Mutating a minibinder against a mycobacterial DUF5642 protein

The starting design is a helical minibinder of 74 residues that lays its third helix across the strands and neighbouring loops of its target, a DUF5642 domain-containing protein from Mycobacteriaceae. Nothing here is measured: both the structures and the effects of the mutations are computed predictions.

Target sequence: MWVVTTAWSTACSNTMQNQHIDISGIFAVKSTFGPEYKVVTNGPTGIDPRLFAPQKLPANMTIDPAECSKYAQGQTLPSGLTGRMATVTAEGDNNRFVAVAVQTSAQVPYESISHACNHIAFTGQSVRGAIDVVDAPHILGAETLAIHRTLEATLGGLDRSGELYNYTAYLGNSVVLVVVNPVKVPNGPPAVVDVEKARRLLSDSVAAVRGHRF

Starting binder sequence: MDEYFDRFQEILESGEVEPLIRRLRAEGKTEEAKEALEAFVALMMWLWWLSLSPEEKERFARRVDEWERILRED

Co-folded model of the target and the binder:
Amino acid sequence: MWVVTTAWSTACSNTMQNQHIDISGIFAVKSTFGPEYKVVTNGPTGIDPRLFAPQKLPANMTIDPAECSKYAQGQTLPSGLTGRMATVTAEGDNNRFVAVAVQTSAQVPYESISHACNHIAFTGQSVRGAIDVVDAPHILGAETLAIHRTLEATLGGLDRSGELYNYTAYLGNSVVLVVVNPVKVPNGPPAVVDVEKARRLLSDSVAAVRGHRF
Amino acid sequence: MDEYFDRFQEILESGEVEPLIRRLRAEGKTEEAKEALEAFVALMMWLWWLSLSPEEKERFARRVDEWERILRED
Repeated sequence: MWVVTTAWSTACSNTMQNQHIDISGIFAVKSTFGPEYKVVTNGPTGIDPRLFAPQKLPANMTIDPAECSKYAQGQTLPSGLTGRMATVTAEGDNNRFVAVAVQTSAQVPYESISHACNHIAFTGQSVRGAIDVVDAPHILGAETLAIHRTLEATLGGLDRSGELYNYTAYLGNSVVLVVVNPVKVPNGPPAVVDVEKARRLLSDSVAAVRGHRF
Repeated sequence: MDEYFDRFQEILESGEVEPLIRRLRAEGKTEEAKEALEAFVALMMWLWWLSLSPEEKERFARRVDEWERILRED
């Protein structure tokens, strides 16, 4: 909100932002995927308003630790943001990777997760799950956060479960995120998330949008 | 591209959710059907939403709307 005051200087978007971001640069990371991957690019387009939709859990969940409940809803963007986004999606080796570059009309705030909330458990009648803060790569000039989500859901006597890793880099008016889900192939080996590739992909994606080699 | 969507289509359109909803409703268990739908939506939103393409998000939203409509039918 203090940024609104500096906007009267008429140069706040150009002089207050010291990073040169081209979200189309993220397409260069397709070259980091071998021939076993099917790779699709999308954009640049306007921001999908549902990209960071609040991820509400069902009512009456027990959250442990209870003071960590604010982290259960996932990432959201401040309301009223506009901008553009570009995406690289790669599926192979029993993993689905999505790298997203978003450039917004205003700064996307970084919210760290307190150490007491490094593991958050949720338990309800039909859904149980967890959020774990995991090690994020260090990226010069960015705040980073990595989380691992697990969820188990009971669907009228049928159990469904899954997991996701989300690696995010905050770059002022831009956000780069990498999401990876395991994808089980029928009669194939167990699907294991390639965490090291996810970490490298975040770093490479940030370099890509900055116009740097990686 | 078509191979890429085939894998996700199996997860989203597994064919298990709609028959489950219809069976529970036919048995007079409408609240259980609603709870099952809510749990599936939570799983998809919590674990997959960020990785879905805009097309996949739209397809998921249409499926949820269709399943909610089935729950409202008499």

Along that helix, the binder's Leu43 and Leu47 rest against target Leu151, Trp46 reaches among target Gln55, Leu57, Phe122, Ile131 and Arg149, and Leu50 meets target Val179. Around this core, binder Glu16, Glu56 and Lys57 form salt bridges with target Arg160, Arg96 and Asp48, respectively. Each trial mutates the best design so far, called the parent.

Trial 1. With Leu43Phe/Ser51Glu, predicted affinity falls sharply. In the parent, Leu43 lies against target Leu151, and Ser51 has a backbone hydrogen bond with target Arg96. The double mutant cannot be placed reliably on the target, so there are no new contacts to read, and neither mutation can be singled out. Both are dropped.

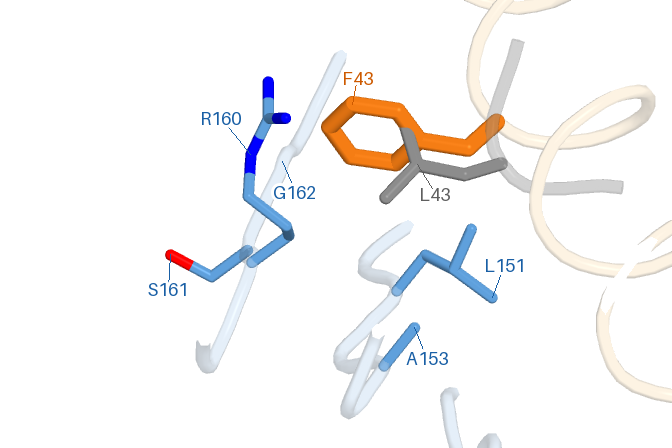
Leu43Phe, with the old side chain in gray, the new one in orange, and target residues including Leu151, Ala153 and Arg160 in blue. In every panel, a dashed line is a polar contact in that particular model; the discussion ignores those that don't recur across predictions.

Trial 2. Trp46Tyr is predicted to be strongly deleterious. Besides its broad packing, the parent's Trp46 hydrogen bonds to the backbone of target Ala72, whereas the tyrosine variant finds no dependable binding mode. Presumably the smaller, more polar ring cannot stand in for the indole in this parent, which is kept.

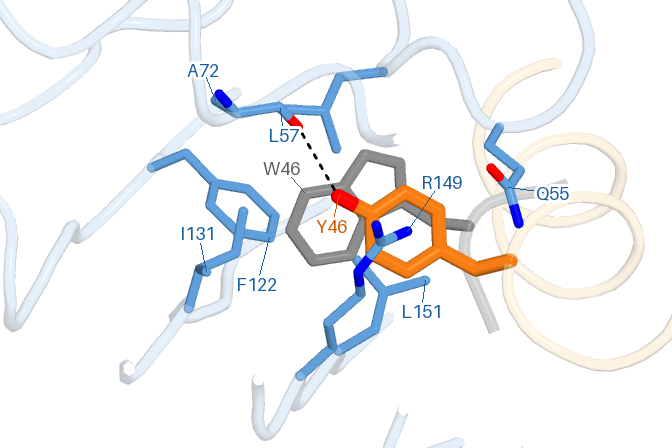
Trp46Tyr among target Gln55, Leu57, Phe122, Ile131 and Arg149.

Trial 3. Leu50Glu is predicted to boost binding. The leucine offers only packing against target Val179. Glutamate keeps that contact and adds a salt bridge to target Arg149 and a hydrogen bond to target Asn166. The likely advantage is that its carboxylate satisfies polar groups that leucine leaves unpaired. This variant becomes the parent.

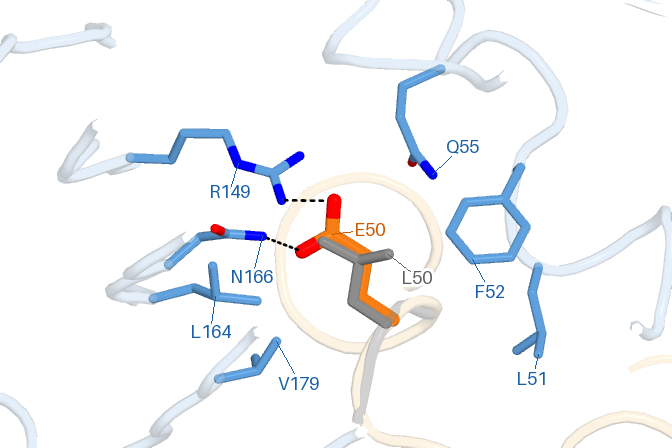
Leu50Glu with target Arg149, Asn166 and Val179.

Trial 4. Met1Trp is far inferior by the score. The binder's terminal methionine has no persistent partner, while tryptophan settles against target Thr89. The binder also shifts, separating its Leu20 from target Leu155 and its Leu47 from target Thr150. The new contact may come at the price of a poorer overall fit, and Met1 stays.

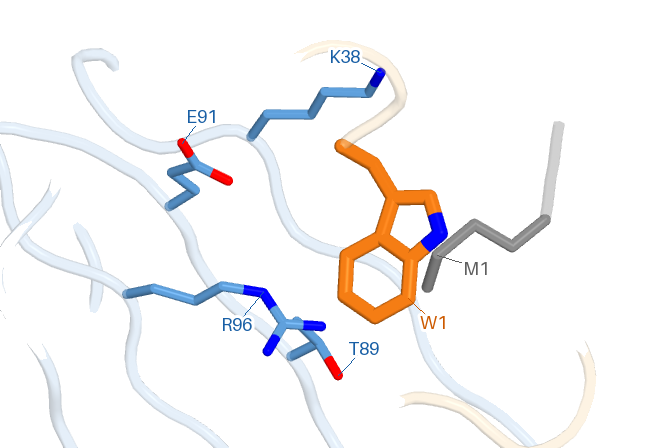
Met1Trp near target Lys38, Thr89, Glu91 and Arg96, with the old binder superposed on the new pose.

Trial 5. The predicted effect of Leu43Met is strongly negative. Leucine touches target Leu151 and Arg160 in this parent; methionine keeps the first but trades the second for target Ala153 and Leu155. Binder Leu20 and Leu47 again lose target Leu155 and Thr150. A more flexible side chain may brace this patch less well, and it is not adopted.

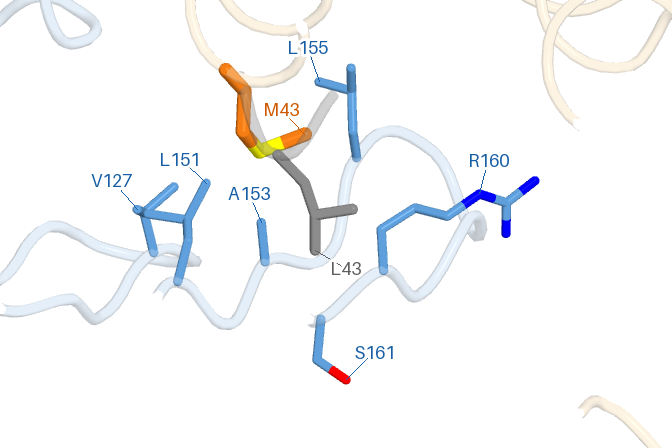
Leu43Met beside target Leu151, Ala153, Leu155 and Arg160.

Trial 6. Predicted affinity rises with Ser53Leu. The serine, in the loop after the binder's third helix, only grazes target Arg96, but leucine lies against target Val40 and Thr89. Binder Trp48 and Ser51 also gain packing against target Arg96. Covering nonpolar surface on the strands plausibly explains the gain, and Leu53 is carried forward alongside Glu50.

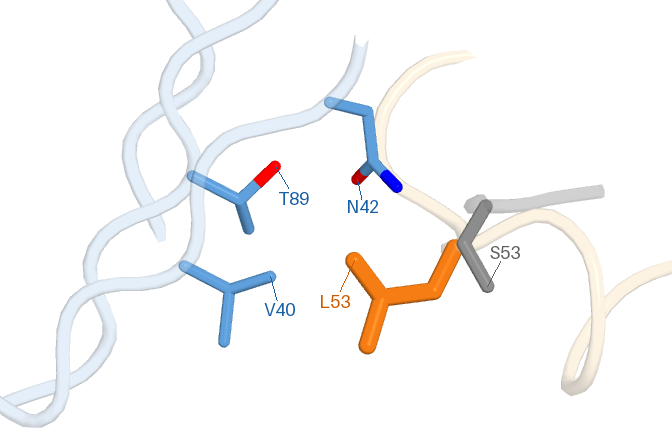
Ser53Leu with target Val40, Asn42 and Thr89.

Trial 7. Trp46Leu is predicted to diminish binding greatly. The parent's tryptophan spans target Gln55, Leu57, Phe122, Ile131, Arg149 and Leu151, and with leucine no convincing complex emerges. Taken with the tyrosine result, this suggests that being aromatic or hydrophobic is not in itself enough to replace it. The parent is unchanged.

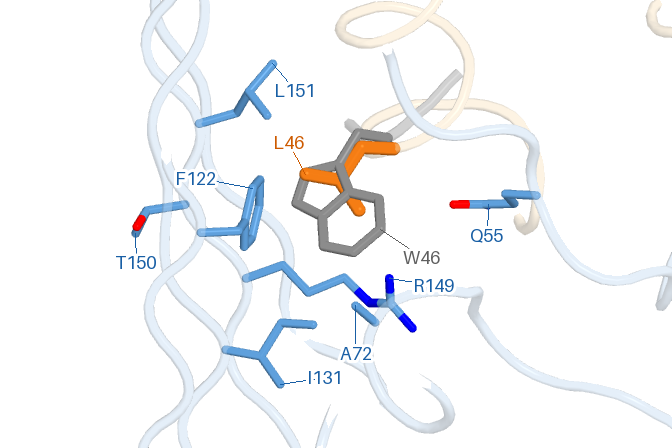
Trp46Leu among target Gln55, Phe122, Ile131, Arg149 and Leu151.

Trial 8. Ala36Ser is predicted to be neutral. Alanine, early in the binder's third helix, just brushes target Leu155, and serine makes fuller contact with it. A hydroxyl probably has little to offer a leucine side chain, and Ala36 is retained.

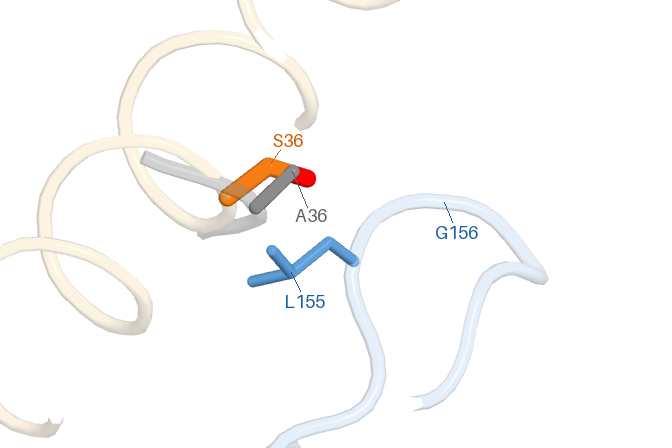
Ala36Ser next to target Leu155 and Gly156.

Trial 9. Leu52Trp brings a steep fall in predicted affinity. The parent's Leu52 is a loop residue with only a glancing contact to target Arg96, yet the variant's placement becomes uncertain. So slight a contact does not explain the loss, though the indole may simply be too bulky here. Leu52 stays.

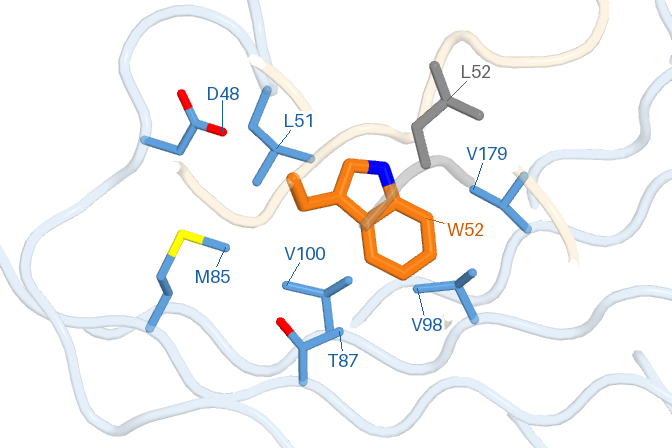
Leu52Trp, superposed on the parent's pose, with target Met85, Thr87, Val98 and Val100.

Trial 10. By the score, Glu35Leu is much inferior to the parent, and it is discarded. Both side chains merely skim target Gln125 and Ser126 from the third helix. Elsewhere, binder Glu16 gains a salt bridge to target Arg160, while binder Trp48 loses target Val183. These small changes do not account for so large an effect.

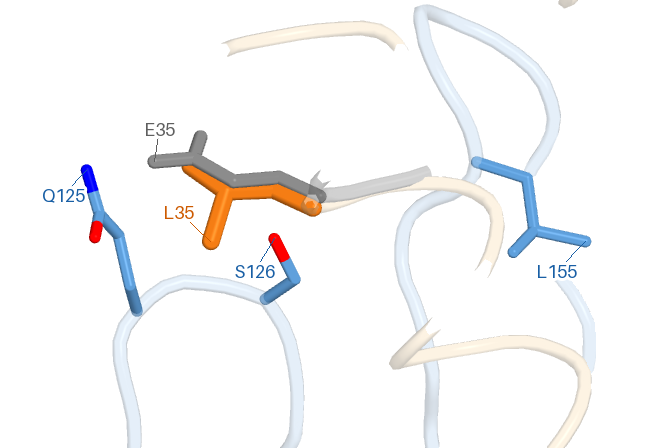
Glu35Leu near target Gln125, Ser126 and Leu155.

Trial 11. Glu56Arg is predicted to be highly deleterious. From the binder's fourth helix, the glutamate forms a salt bridge with target Arg96, and once its charge is reversed the binder has no well-defined position. Replacing an ion pair with two neighbouring positive charges is the probable cause. Glu56 is kept.

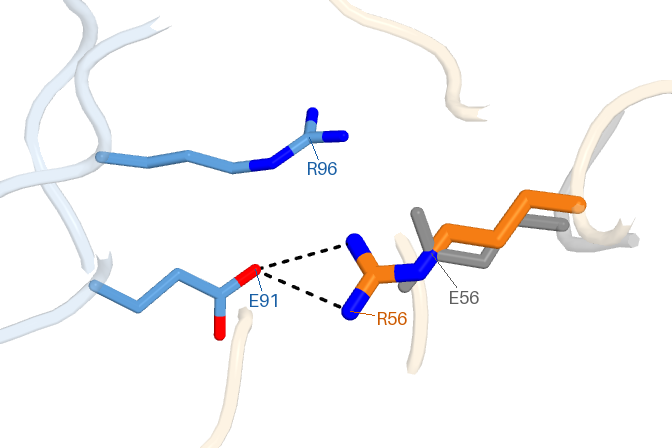
Glu56Arg with target Glu91 and Arg96.

Trial 12. For Glu50Thr, the predicted effect is large and negative. The parent's glutamate engages target Arg149, Asn166 and Val179, while the threonine variant cannot be seated with confidence. Threonine is short and uncharged and a poorer helix former, so it probably supplies neither glutamate's ion pair nor the original leucine's packing. Glu50 remains.

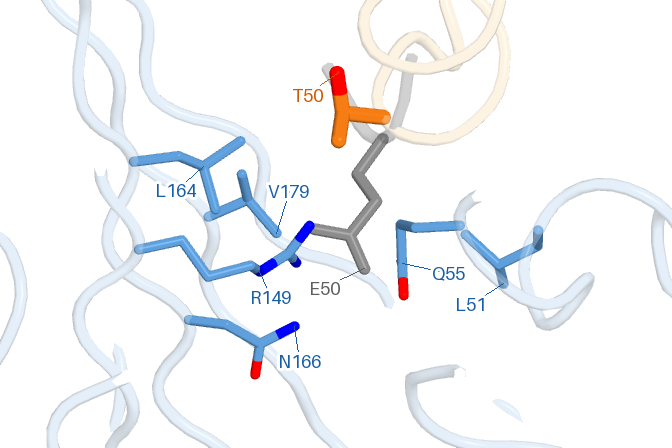
Glu50Thr, superposed on the parent's pose, with target Arg149, Asn166 and Val179.

Trial 13. Ala36Leu leaves predicted affinity about level. Where alanine hardly reaches target Leu155, leucine contacts both it and Gly156. The binder shifts, so that its Glu16 and Phe40 pick up target Arg160 as its Leu43 lets go. Gains and losses seem to cancel, and the parent stands.

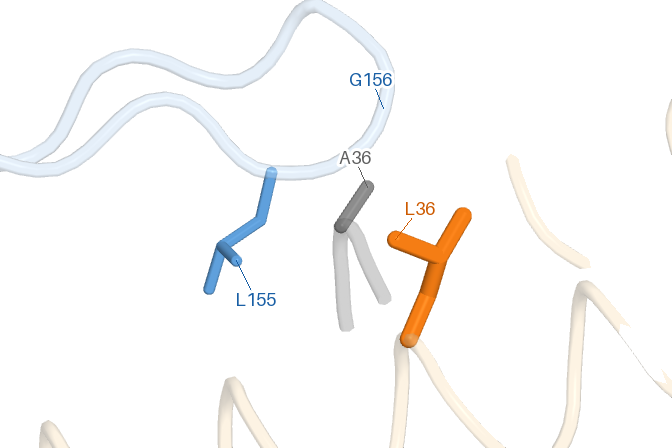
Ala36Leu next to target Leu155 and Gly156.

Trial 14. Leu47Phe is predicted to diminish binding severely. The leucine fits against target Thr150, Leu151, Gly162 and Glu163. Phenylalanine loses the first of these and adds target Arg149 and Leu164, but the binder moves, and its Leu43, Trp46 and Trp48 each give up a contact. The ring may be too large for a spot so close to the strands, and Leu47 is kept.

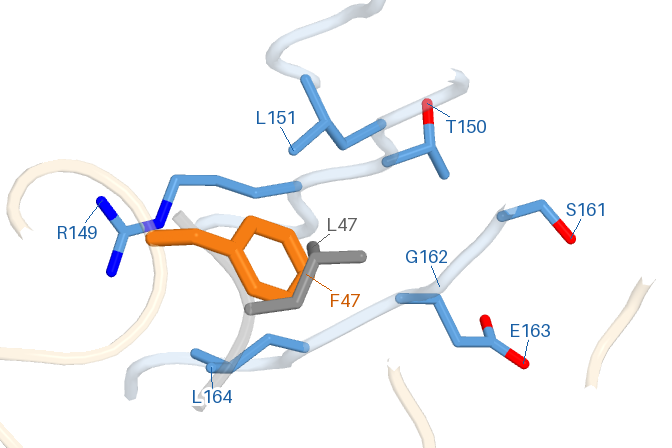
Leu47Phe against target Arg149, Leu151, Gly162, Glu163 and Leu164.

Trial 15. Leu43Phe/Trp46Val is predicted to be beneficial. Binder Phe43 retains leucine's contacts with target Leu151 and Arg160 and extends to Ala153 and Ser161. Binder Val46 gives up tryptophan's reach to target Leu57, Phe122 and Ile131, but still touches Arg149 and Leu151, with backbone hydrogen bonds to target Gln55 and Arg149. Phe43 fared badly when paired with Glu51, as did both single replacements of Trp46, so context appears to matter. A larger residue may complement a smaller one a helical turn away, although neither can be credited separately. Both enter the parent.

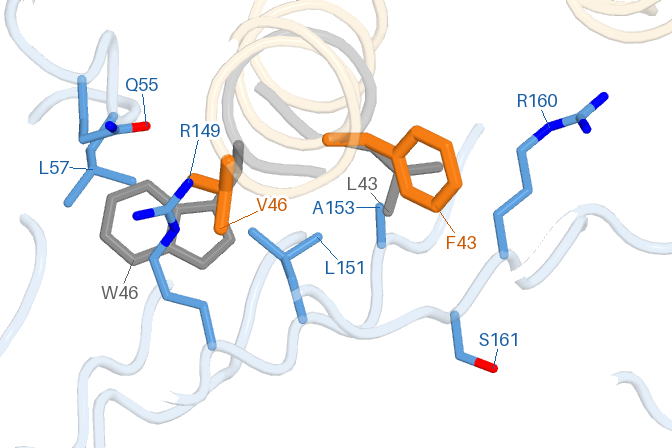
Leu43Phe/Trp46Val with target Gln55, Arg149, Leu151, Ala153 and Arg160.

Trial 16. The predicted effect of Leu47Ile is essentially nil. Isoleucine preserves leucine's contacts with target Thr150, Leu151, Gly162 and Glu163 and adds a backbone hydrogen bond with target Asn181. The site apparently accepts either branching pattern at this size, and the parent keeps its leucine.

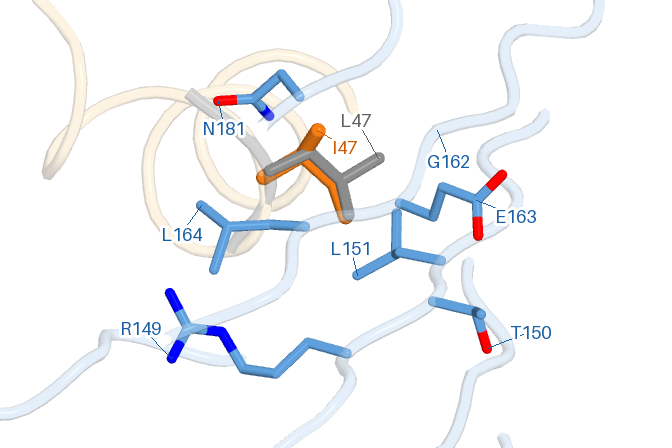
Leu47Ile with target Thr150, Leu151, Gly162, Glu163 and Asn181.

Trial 17. With Phe43Trp/Ser51His, predicted affinity falls a long way. Tryptophan touches the same target residues as phenylalanine. Histidine meets target Val179 but loses serine's hydrogen bonds with target Arg96 and Asn181, and the salt bridge from binder Glu50 to target Arg149 breaks. Crowding at binder position 51 would fit both this result and trial 1, but that position is never mutated alone. Neither mutation is kept.

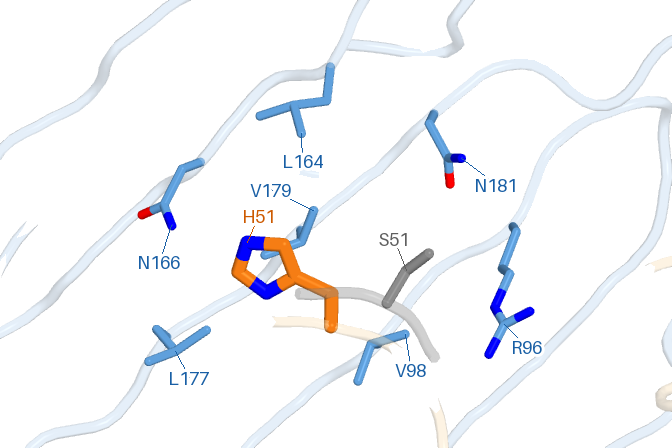
Ser51His among target Arg96, Val98, Val179 and Asn181.

The best design overall comes from trial 15. It carries Leu43Phe/Trp46Val/Leu50Glu/Ser53Leu, is far superior to the starting design by the score, and has a confidently predicted interface.

Final binder sequence: MDEYFDRFQEILESGEVEPLIRRLRAEGKTEEAKEALEAFVAFMMVLWWESLLPEEKERFARRVDEWERILRED

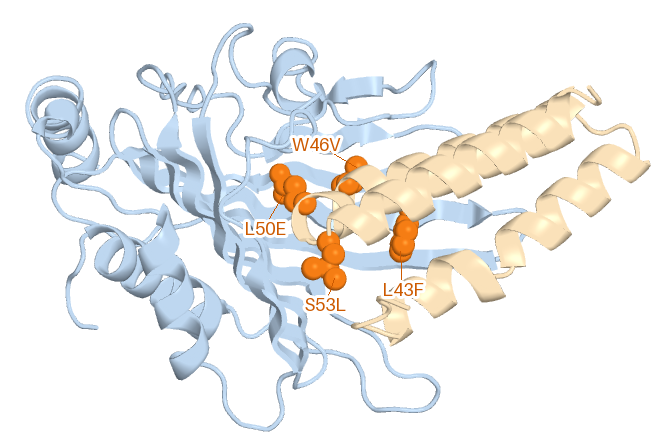
The final complex, with the target in pale blue, the binder in pale orange, and side chains that differ from the start as orange spheres.

Against this target, the predictions favor a closely fitted hydrophobic helix face, supported by acidic residues placed opposite arginines. Binder Phe43 and Val46, taken as a pair, cover target Leu151 together with leucine or isoleucine at position 47. Binder Glu50 pairs with target Arg149 and Asn166, binder Glu56 pairs with target Arg96, and a leucine at binder position 53 extends the packing to target Thr89. A small hydrogen-bonding serine looks safest at binder position 51, whereas position 36 accepts alanine, serine or leucine.

The changes to the binder that the predictions disfavor are removing the negative charge at 35, 50 or 56, adding aromatic bulk at 1, 47 or 52, placing methionine at 43, and replacing Trp46 alone with tyrosine or leucine. Extra contacts appear to help most when they leave the third helix seated on the strands.